# Residue replacements in an antibody Fv against a DUF721 domain-containing protein

Target, a DUF721 domain-containing protein from Desulfobacterales: MDHIKSIVQDVLKKYSAANKSDIFEICNIWESVVGKTIAQDSRPWKLKGNALEVRVSNASWTQQLTFLKADIIQKLNDRIGEKSIENIRFSVGHIPESS

Starting Fv (chains H: and L:, each numbered sequentially; unprefixed residues are the target's): VH: QVQLQQSGAELVRPGTSVKVSCKASGYTDTFLSIQWIKQRPGQGLEWIGVIILTSGNSDYNANFKGKATLTADKSSSIVYMQLSSLTSDDSAVYFCARFDFYDDLAFDYWGQGTTLTVSS VL: DVVMTQTPLSLPVSLGDQASISCSSSQSGLDNFIKRPLHWYLQKPGQSPKLLIYKASNRASGVPDRFSGSGSGTYFTLKISRVEAEDLGVYFCSQSRPVGPTFGGGTKLEIK

Computed backbone of the complex, before any changes:
Amino acid sequence: MDHIKSIVQDVLKKYSAANKSDIFEICNIWESVVGKTIAQDSRPWKLKGNALEVRVSNASWTQQLTFLKADIIQKLNDRIGEKSIENIRFSVGHIPESS
Amino acid sequence: QVQLQQSGAELVRPGTSVKVSCKASGYTDTFLSIQWIKQRPGQGLEWIGVIILTSGNSDYNANFKGKATLTADKSSSIVYMQLSSLTSDDSAVYFCARFDFYDDLAFDYWGQGTTLTVSS
Amino acid sequence: DVVMTQTPLSLPVSLGDQASISCSSSQSGLDNFIKRPLHWYLQKPGQSPKLLIYKASNRASGVPDRFSGSGSGTYFTLKISRVEAEDLGVYFCSQSRPVGPTFGGGTKLEIK
């Protein structure tokens, strides 16, 4: 293993300890959790404590995703490897176009 | 491959209840959305409700609230639908179907159907 | 509630004919679900429905290229270029979503 690469990875792990990197990790896995179609109309944008904020393109998605909330939380925490998310809050807003 | 095996045909009297089952197998995802659909003879398809196998969370068509109750046994991979206060209008074929949550939001696997006959 | 209306209800054909089935929705294309998850199912006699066309125009696995879907917004069409005996049955369109999918009334494709 490259010695310099190992040191850089250790430093990044320290910075990722339950801070900004948690939201980046959640964004990176979001599509694998909710699927392509839902991910086109939803996006994680902020992790405040143990509450994940997810932006959705319209109120109909809020209703649909609220039904799935508990299952989404379970799958996110399974992928993260720890119980770090306990709730999801939805807000309606613009979703950047997916391509 | 996902397979959905439904319980056998039922012949029941009005005013009683019936519980039909749908056993899922061959799935690799622990998150499984199973939906129930009614088809009366010579008629179209009517959505009854949805249940998530892993959580037991369910929701219903308003027309079936109080009529249908969905439950799940995660350890056996079986979902159940109970229909109560049966009348002749409940005579139909009932399908369970897997909803493909991840790709196309489509019913990609269907059970074989359970025929219910409510006869006085 | 999204109402899906199919026409015709019955479509008698001879083998080898072209067939066309229409599906319209009671809600405009402003409902994101109807624009994206419009599907077609085929139910052969004595069988469960099977997915035929997903997202308006994509053939499901194993579906021959004589089947094609098109449309957007509130109006969708399924076409069969040359009807074969195995194509007989009832065709349903559906708007699909995690909670509250709805189905068209069905179109029975049958021999004259």
């Amino acid at each position: 293993m490259d010695h310099i690469k190992s040191i850089v990875q250790d430093v990044l792990k320290k910075y990722s300890a339950a801070n900004k990197s948690d939201i980046f990790e959640i964004c990176n896995i979001w599509e694998s959790v909710v699927g392509k179609t839902i991910a086109q109309d939803s996006r994680p944008w902020k992790l405040k404590g143990n509450a994940l904020e997810v932006r959705v393109s319209n109120a109909s998605w809020t209703q649909q995703l609220t039904f799935l909330k508990a299952d989404i939380i379970q799958k996110l925490n399974d992928r993260i490897g720890e119980k770090s998310i306990e709730n999801i809050r939805f807000s309606v807003g613009h979703i950047p176009e997916s391509s | 491959q996902v397979q959905l095996q439904q319980s056998g045909a039922e012949l029941v009297r009005p005013g009683t209840s019936v519980k039909v089952s749908c056993k899922a197998s061959g799935y690799t995802d622990t998150f499984l959305s199973i939906q129930w659909i009614k088809q009366r003879p010579g008629q179209g398809l009517e959505w009854i409700g949805v249940i998530i196998l892993t959580s037991g969370n369910s929701d219903y068509n308003a027309n079936f609230k109080g009529k249908a109750t969905l439950t799940a046994d995660k350890s056996s991979s079986i979902v159940y639908m109970q229909l109560s206060s049966l009348t002749s209008d409940d005579s139909a074929v009932y399908f369970c179907a897997r909803f493909d949550f991840y790709d196309d939001l489509a019913f990609d696997y269907w059970g074989q159907g359970t025929t219910l006959t409510v006869s006085s | 509630d999204v109402v899906m209306t199919q026409t015709p209800l019955s479509l008698p054909v001879s083998l080898g004919d072209q067939a066309s089935i229409s599906c319209s929705s009671s809600q405009s294309g402003l409902d994101n679900f109807i624009k994206r998850p419009l599907h077609w199912y085929l139910q052969k006699p004595g069988q469960s429905p099977k997915l035929l066309i997903y997202k308006a125009s994509n053939r499901a696995s194993g579906v021959p290229d004589r089947f094609s879907g098109s449309g957007s917004g509130t109006y969708f069409t399924l076409k069969i270029s040359r009807v074969e005996a195995e194509d007989l049955g009832v065709y349903f369109c559906s708007q699909s979503r995690p909670v509250g999918p709805t189905f068209g009334g069905g179109t029975k494709l049958e021999i004259k």

All structures and binding outcomes here were predicted by computer, not measured.

## Round 1: L:N32→Y/L:V99→Q

Grafting L:N32→Y/L:V99→Q onto the starting design greatly loosened its predicted grip. L:N32 had no steady contact, whereas L:V99, in CDR-L3, had packed against F67 and made a backbone hydrogen bond to Q64. Polar glutamine may have suited that aromatic neighbour poorly, but the variant could not be placed reliably.

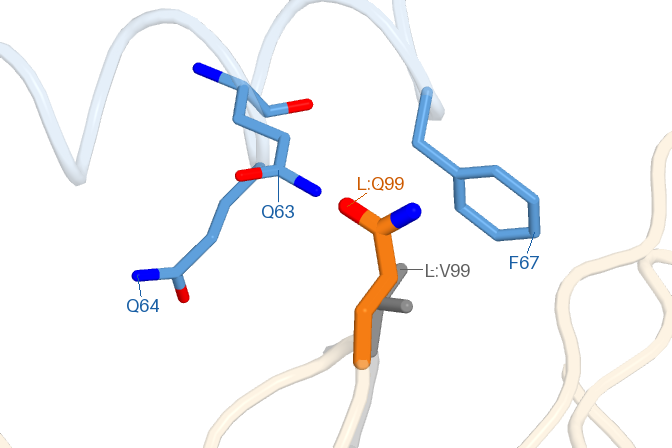
L:V99→Q near Q63, Q64 and F67, with the old side chain gray, the new one orange and target residues blue. Only one of the repeated predictions is pictured each time, with dashes for its possible hydrogen bonds; the text counts only contacts that most of the models share.

## Round 2: H:D29→E/H:N57→D

With H:D29→E/H:N57→D, predicted affinity worsened sharply. H:D29 had only grazed K75, while H:N57, in CDR-H2, had rested on F67 and hydrogen-bonded to its backbone. Aspartate lacks asparagine's side-chain hydrogen-bond donor, a possible cause, although the variant's position was uncertain.

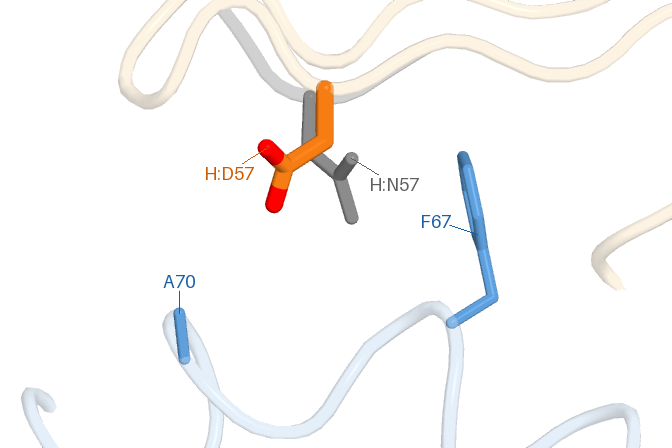
H:N57→D beside F67 and A70.

## Round 3: H:D29→Y/H:F31→D

H:D29→Y/H:F31→D yielded a looser predicted binder. H:F31, in CDR-H1, had lain against L68, D71 and K75 on a target helix. No dependable pose emerged, but aspartate would have removed a hydrophobic ring and brought negative charge near D71.

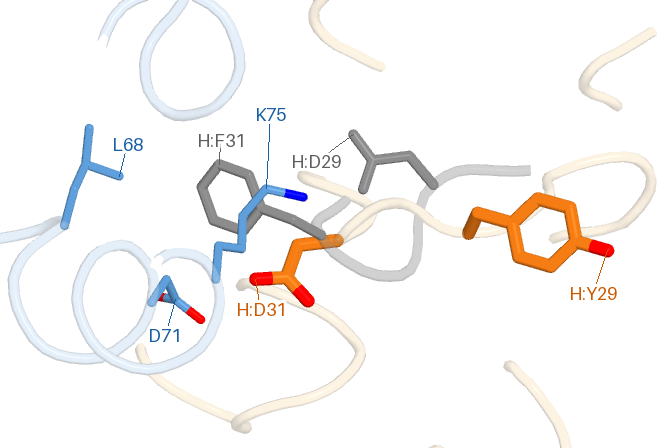
H:F31→D and H:D29→Y overlaid on the earlier design's pose, with L68, D71 and K75.

## Round 4: H:D59→L/H:L105→E/L:F33→Y

Introducing H:D59→L/H:L105→E/L:F33→Y weakened the modelled grip. H:D59 had touched F67, H:L105 had covered T37 and I38, and L:F33 had met S60 and W61. Burying glutamate against I38 was plausibly costly, though an unresolved binding mode left the cause open.

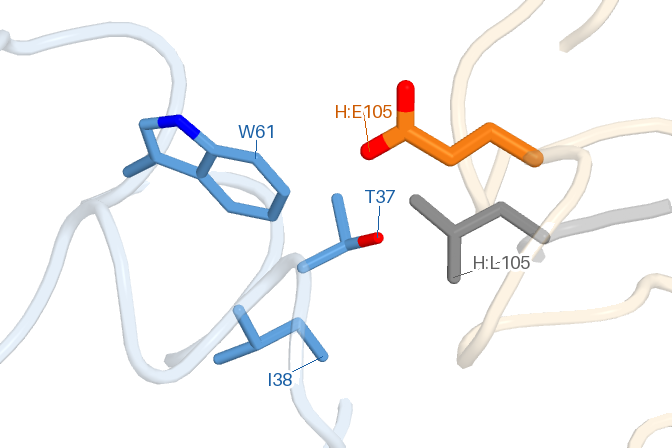
H:L105→E near T37, I38 and W61.

## Round 5: H:I52→K/H:S58→R/L:V99→L

Computed affinity fell with H:I52→K/H:S58→R/L:V99→L. All three original residues bordered F67, H:S58 only marginally, and H:I52 also met D71. The variant had no trustworthy placement. Long cationic side chains may have fitted poorly around the F67 ring, despite the nearby acid.

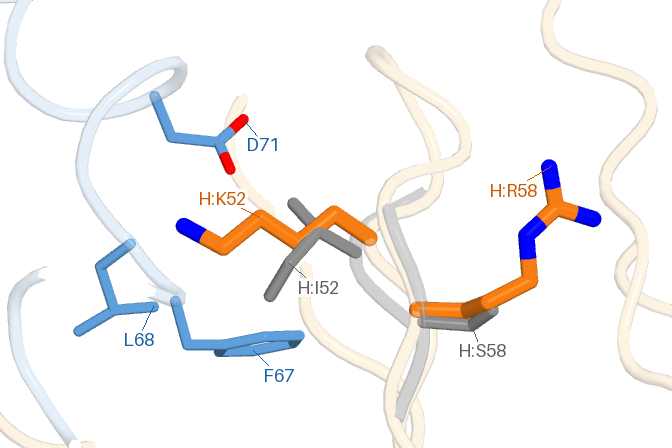
H:I52→K and H:S58→R superimposed on the earlier design's pose, with F67, L68 and D71.

## Round 6: H:S58→T/H:F101→I

H:S58→T/H:F101→I gave a tighter predicted binder, which became the current lead. H:T58 brushed F67 as serine had. In CDR-H3, H:F101 had reached V34, I38 and L68, while isoleucine kept only L68. The contacts did not explain the gain, and neither replacement was tested alone.

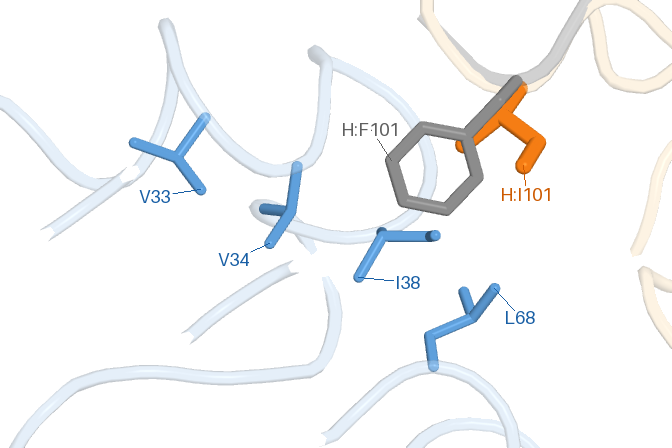
H:F101→I with V33, V34, I38 and L68.

## Round 7: H:L105→F

Grafting H:L105→F onto the current lead improved its predicted grip, and the replacement was kept. In that lead, leucine had touched only T37, whereas phenylalanine also reached I38 and W61. The broad ring probably filled this largely hydrophobic surface better. Elsewhere, H:Y102 gained contact with V34 and H:F31 lost I72.

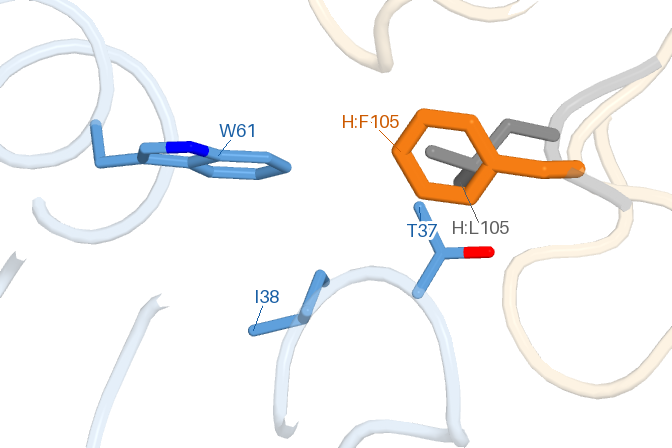
H:L105→F beside T37, I38 and W61.

## Round 8: L:R97→K/L:P98→V

Predicted affinity rose with L:R97→K/L:P98→V, and both were carried forward. L:K97 lay against Q64 as arginine had. L:P98 had touched only L68, while valine added packing on F67 and a backbone hydrogen bond to Q64. Replacing proline frees a backbone NH and relaxes the loop, which may have helped, though the lysine's share was unknown.

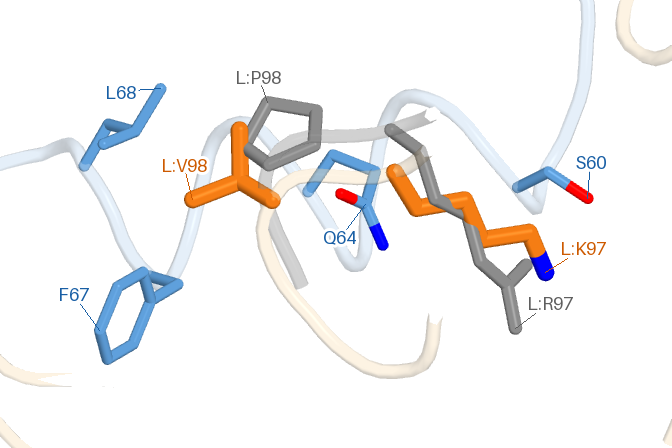
L:P98→V and L:R97→K with S60, Q64, F67 and L68.

## Round 9: H:F31→W/H:Y102→E

H:F31→W/H:Y102→E produced a predicted binder about equivalent to the current lead, which stayed. Tryptophan preserved the packing on D71, I72 and K75 and added L68. Glutamate gave up the tyrosine's packing on V34 and G35 and its hydrogen bond to K75, forming a backbone-to-backbone bond with K36 instead. Gains and losses may have cancelled.

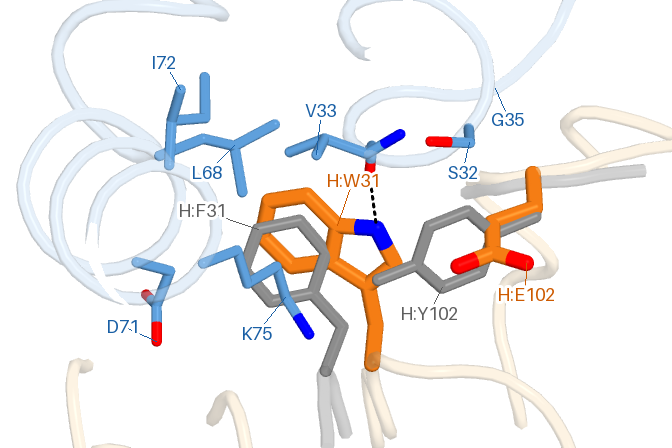
H:Y102→E and H:F31→W with S32, V33, G35, L68, D71, I72 and K75.

## Round 10: H:F31→N/H:Y102→F

Adding H:F31→N/H:Y102→F loosened the computed grip. The smaller H:N31 lost D71 and I72, retaining only K75. H:F102, lacking a hydroxyl, leaned on K75 without hydrogen-bonding to it and left V34 and G35. New contacts between L:R36 and Q40 apparently did not compensate.

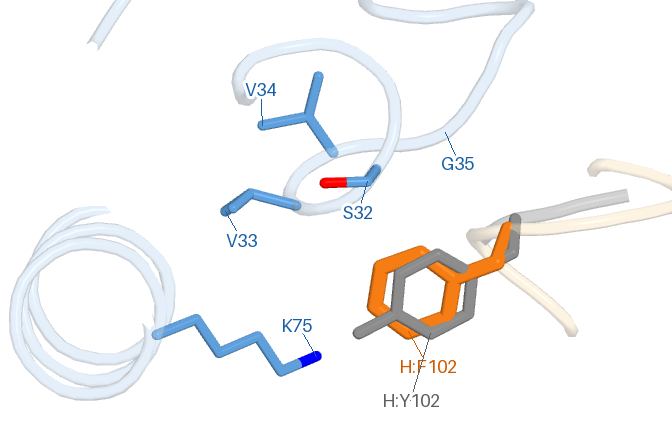
H:Y102→F near S32, V33, V34, G35 and K75.

## Round 11: H:L32→Y/H:L53→P/L:V99→I

Modelled affinity improved with H:L32→Y/H:L53→P/L:V99→I, making this the current lead. Neither heavy-chain position contacted the target steadily, before or after, and L:I99 kept valine's contacts with Q64 and F67.

The differences lay elsewhere. H:Y102 traded its hydrogen bond to K75 for one to the S32 backbone and packed on S32, L:P37 met T37, and L:F33 left S60 and W61. The replacements may have reshaped the loops, but none could be credited individually.

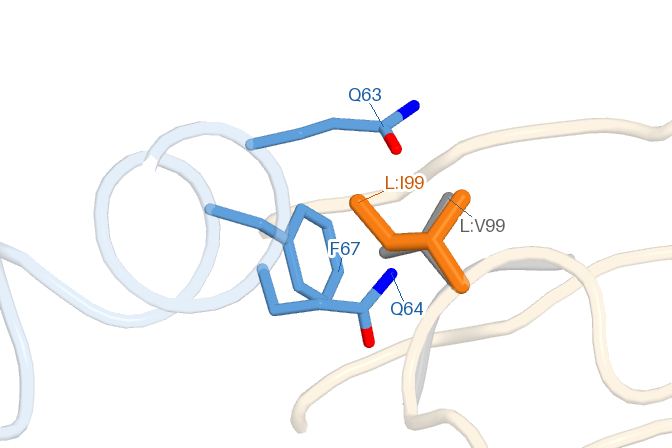
L:V99→I beside Q63, Q64 and F67.

## Round 12: H:I52→L/H:T54→Y/H:Y102→F

H:I52→L/H:T54→Y/H:Y102→F yielded a much looser predicted binder in a shifted pose. H:L52 kept isoleucine's contacts. H:T54 had hydrogen-bonded to D71; tyrosine did so through its backbone and also reached A70 and Q74.

H:F102 lost the S32 bond and swung toward L68, D71 and I72, which H:F31 vacated. Without its hydroxyl anchor, the ring may have competed for that patch.

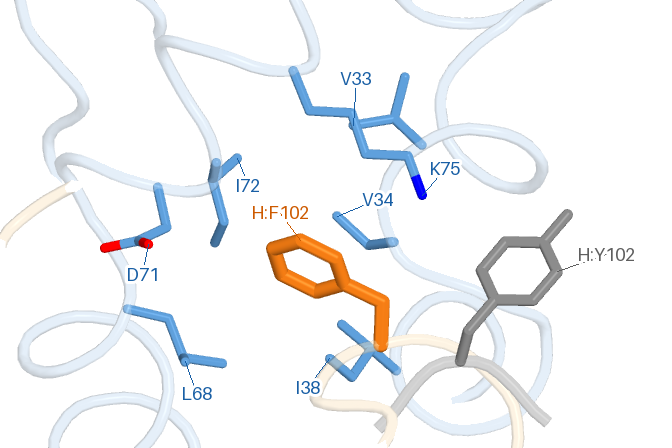
H:Y102→F with V33, V34, I38, L68, D71, I72 and K75.

## Round 13: H:F31→I/H:Y102→R/H:F105→L

Grafting H:F31→I/H:Y102→R/H:F105→L onto the current lead weakened its expected grip. H:I31 lost L68. H:R102 kept the S32 bond but approached the target's R79, probably causing repulsion. H:L105 touched the same residues as phenylalanine, so any advantage of the ring presumably lay in closeness of fit. Hydrogen bonds from L:K55 to T37 and L:I99 to Q64 also disappeared, although H:D104 gained one to T37.

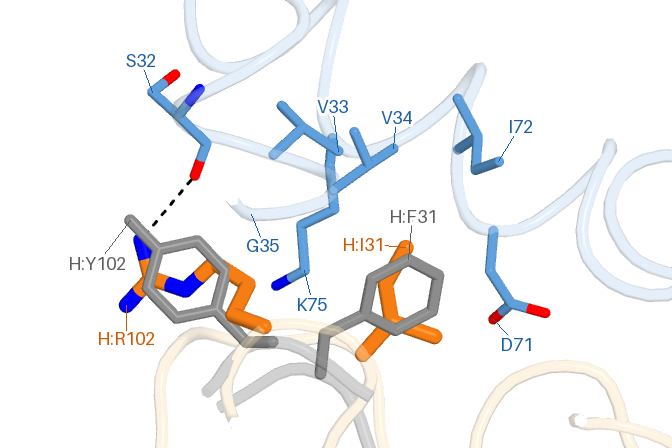
H:Y102→R and H:F31→I with S32, V33, V34, G35, D71, I72 and K75.

## Round 14: H:I52→L/H:Y102→Q/L:F33→Y

Predicted affinity was roughly maintained with H:I52→L/H:Y102→Q/L:F33→Y, and the current lead stood. H:L52 held F67 and L68 but lost D71, and L:Y33, like its predecessor, made no steady contact. H:Q102 kept the S32 bond without the ring's packing, suggesting that polar anchoring mattered more there than aromatic bulk. Losing the hydrogen bonds from H:T54 to D71 and L:I99 to Q64 had no evident net cost.

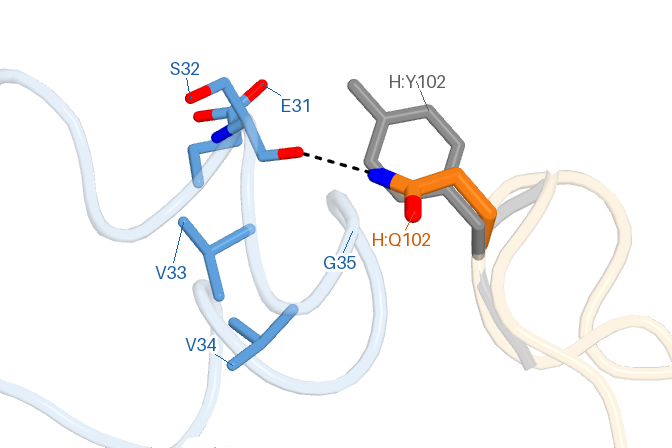
H:Y102→Q near E31, S32, V33, V34 and G35.

## Round 15: L:R36→Y

L:R36→Y gave a predicted binder on a par with the current lead and was not adopted. This CDR-L1 arginine had hydrogen-bonded to N58 and S60. Tyrosine bonded to S60 and packed against it, while L:I34 picked up N58. The site appeared not to need a positive charge.

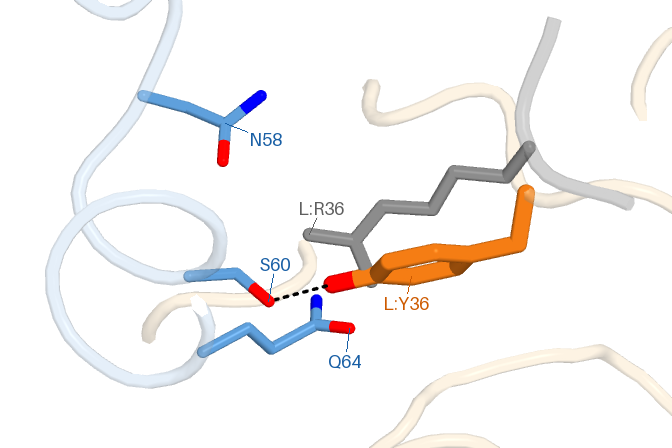
L:R36→Y with N58, S60 and Q64.

## Round 16: H:F31→R/H:Y102→F

Introducing H:F31→R/H:Y102→F greatly loosened the modelled grip. Arginine made no steady contact where phenylalanine had covered L68, D71, I72 and K75. H:F102 again lost the S32 bond, settling against V34, I38, I72 and K75. Both a hydrophobic contact and a polar anchor were gone, which probably explained the decline.

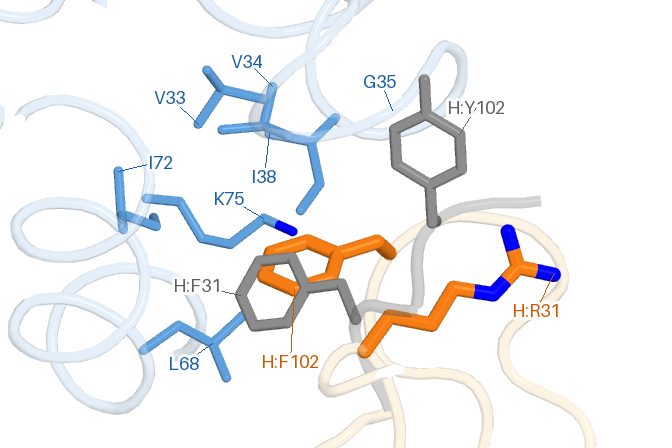
H:Y102→F and H:F31→R with V33, V34, G35, I38, L68, I72 and K75.

## Round 17: H:T30→I/H:F31→Y

Computed affinity dropped steeply with H:T30→I/H:F31→Y. H:I30 lost threonine's faint contact with K75, and H:Y31 touched only K75. Hydrogen bonds from H:S55 to D71 and H:Y102 to S32 also vanished. Since the bulkier tryptophan had been accommodated earlier, a hydroxyl facing L68 and I72 seemed a likelier problem than size, though H:I30 could equally have disturbed the loop.

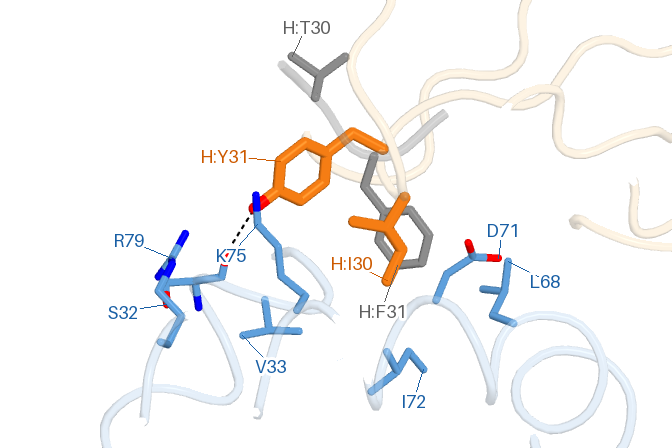
H:F31→Y and H:T30→I with S32, V33, L68, D71, I72, K75 and R79.

## Round 18: H:V50→M/H:S55→Y/L:K97→L

H:V50→M/H:S55→Y/L:K97→L yielded a far looser predicted binder. H:M50 still met F67, and L:L97 added W61 to its contact with Q64. H:Y55 replaced serine's hydrogen bond to D71 with packing on A70 and D71. The pose shifted, with H:F31 losing L68 and I72 and H:I52 losing L68. Extra bulk may have displaced the binder from the helix.

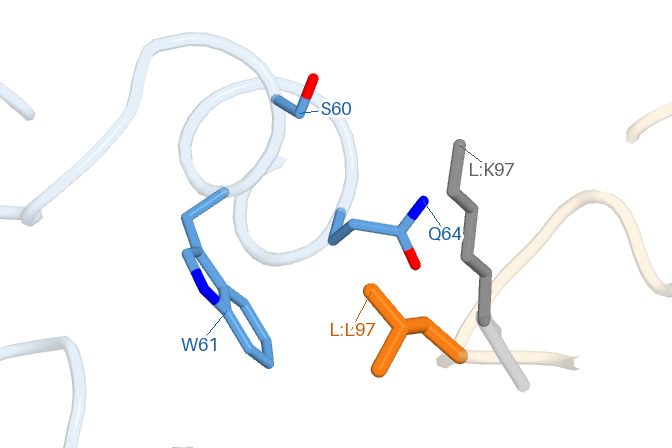
L:K97→L near S60, W61 and Q64.

## The best design and what the target favors

The best design came from round 11 and carried H:L32→Y/H:L53→P/H:S58→T/H:F101→I/H:L105→F/L:R97→K/L:P98→V/L:V99→I. It was predicted to bind far better than the start, with a confidently modelled interface.

Final sequence: VH: QVQLQQSGAELVRPGTSVKVSCKASGYTDTFYSIQWIKQRPGQGLEWIGVIIPTSGNTDYNANFKGKATLTADKSSSIVYMQLSSLTSDDSAVYFCARFDIYDDFAFDYWGQGTTLTVSS VL: DVVMTQTPLSLPVSLGDQASISCSSSQSGLDNFIKRPLHWYLQKPGQSPKLLIYKASNRASGVPDRFSGSGSGTYFTLKISRVEAEDLGVYFCSQSKVIGPTFGGGTKLEIK

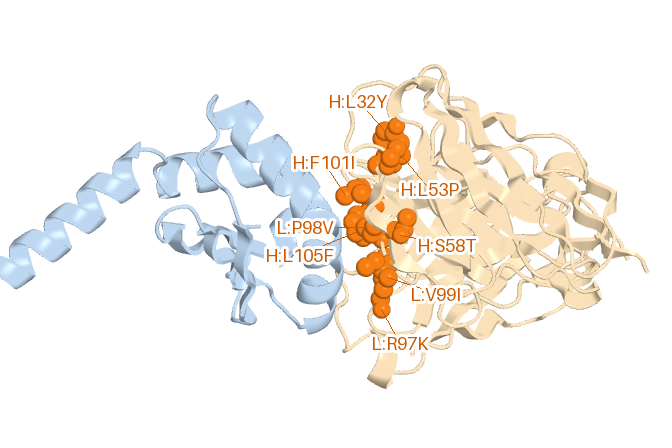
The final complex, with the target pale blue, the binder pale orange and side chains differing from the start as orange spheres.

The predictions favored hydrophobic cover for F67 and L68, supplied by H:V50, H:I52, H:I101, L:V98 and L:I99, with backbone hydrogen bonds from the last two to Q64. H:N57 bonded to the F67 backbone, and small hydroxyl side chains at H:54 and H:55 engaged D71. Phenylalanine suited H:31, over L68 and I72, where tryptophan also appeared tolerable. Phenylalanine at H:105, against T37, I38 and W61, was the only gain traced to a single replacement.

At H:102, the predictions favored a side chain capable of hydrogen bonding and not positively charged: tyrosine, or possibly glutamine or glutamate. L:36 accepted arginine or tyrosine near S60.

Designs fared worse in the predictions with phenylalanine or arginine at H:102, smaller or more polar residues at H:31, tyrosine at H:54 or H:55, or new charges beside F67 or I38. Each of these came with other replacements, so they remained inferred patterns to avoid rather than isolated effects.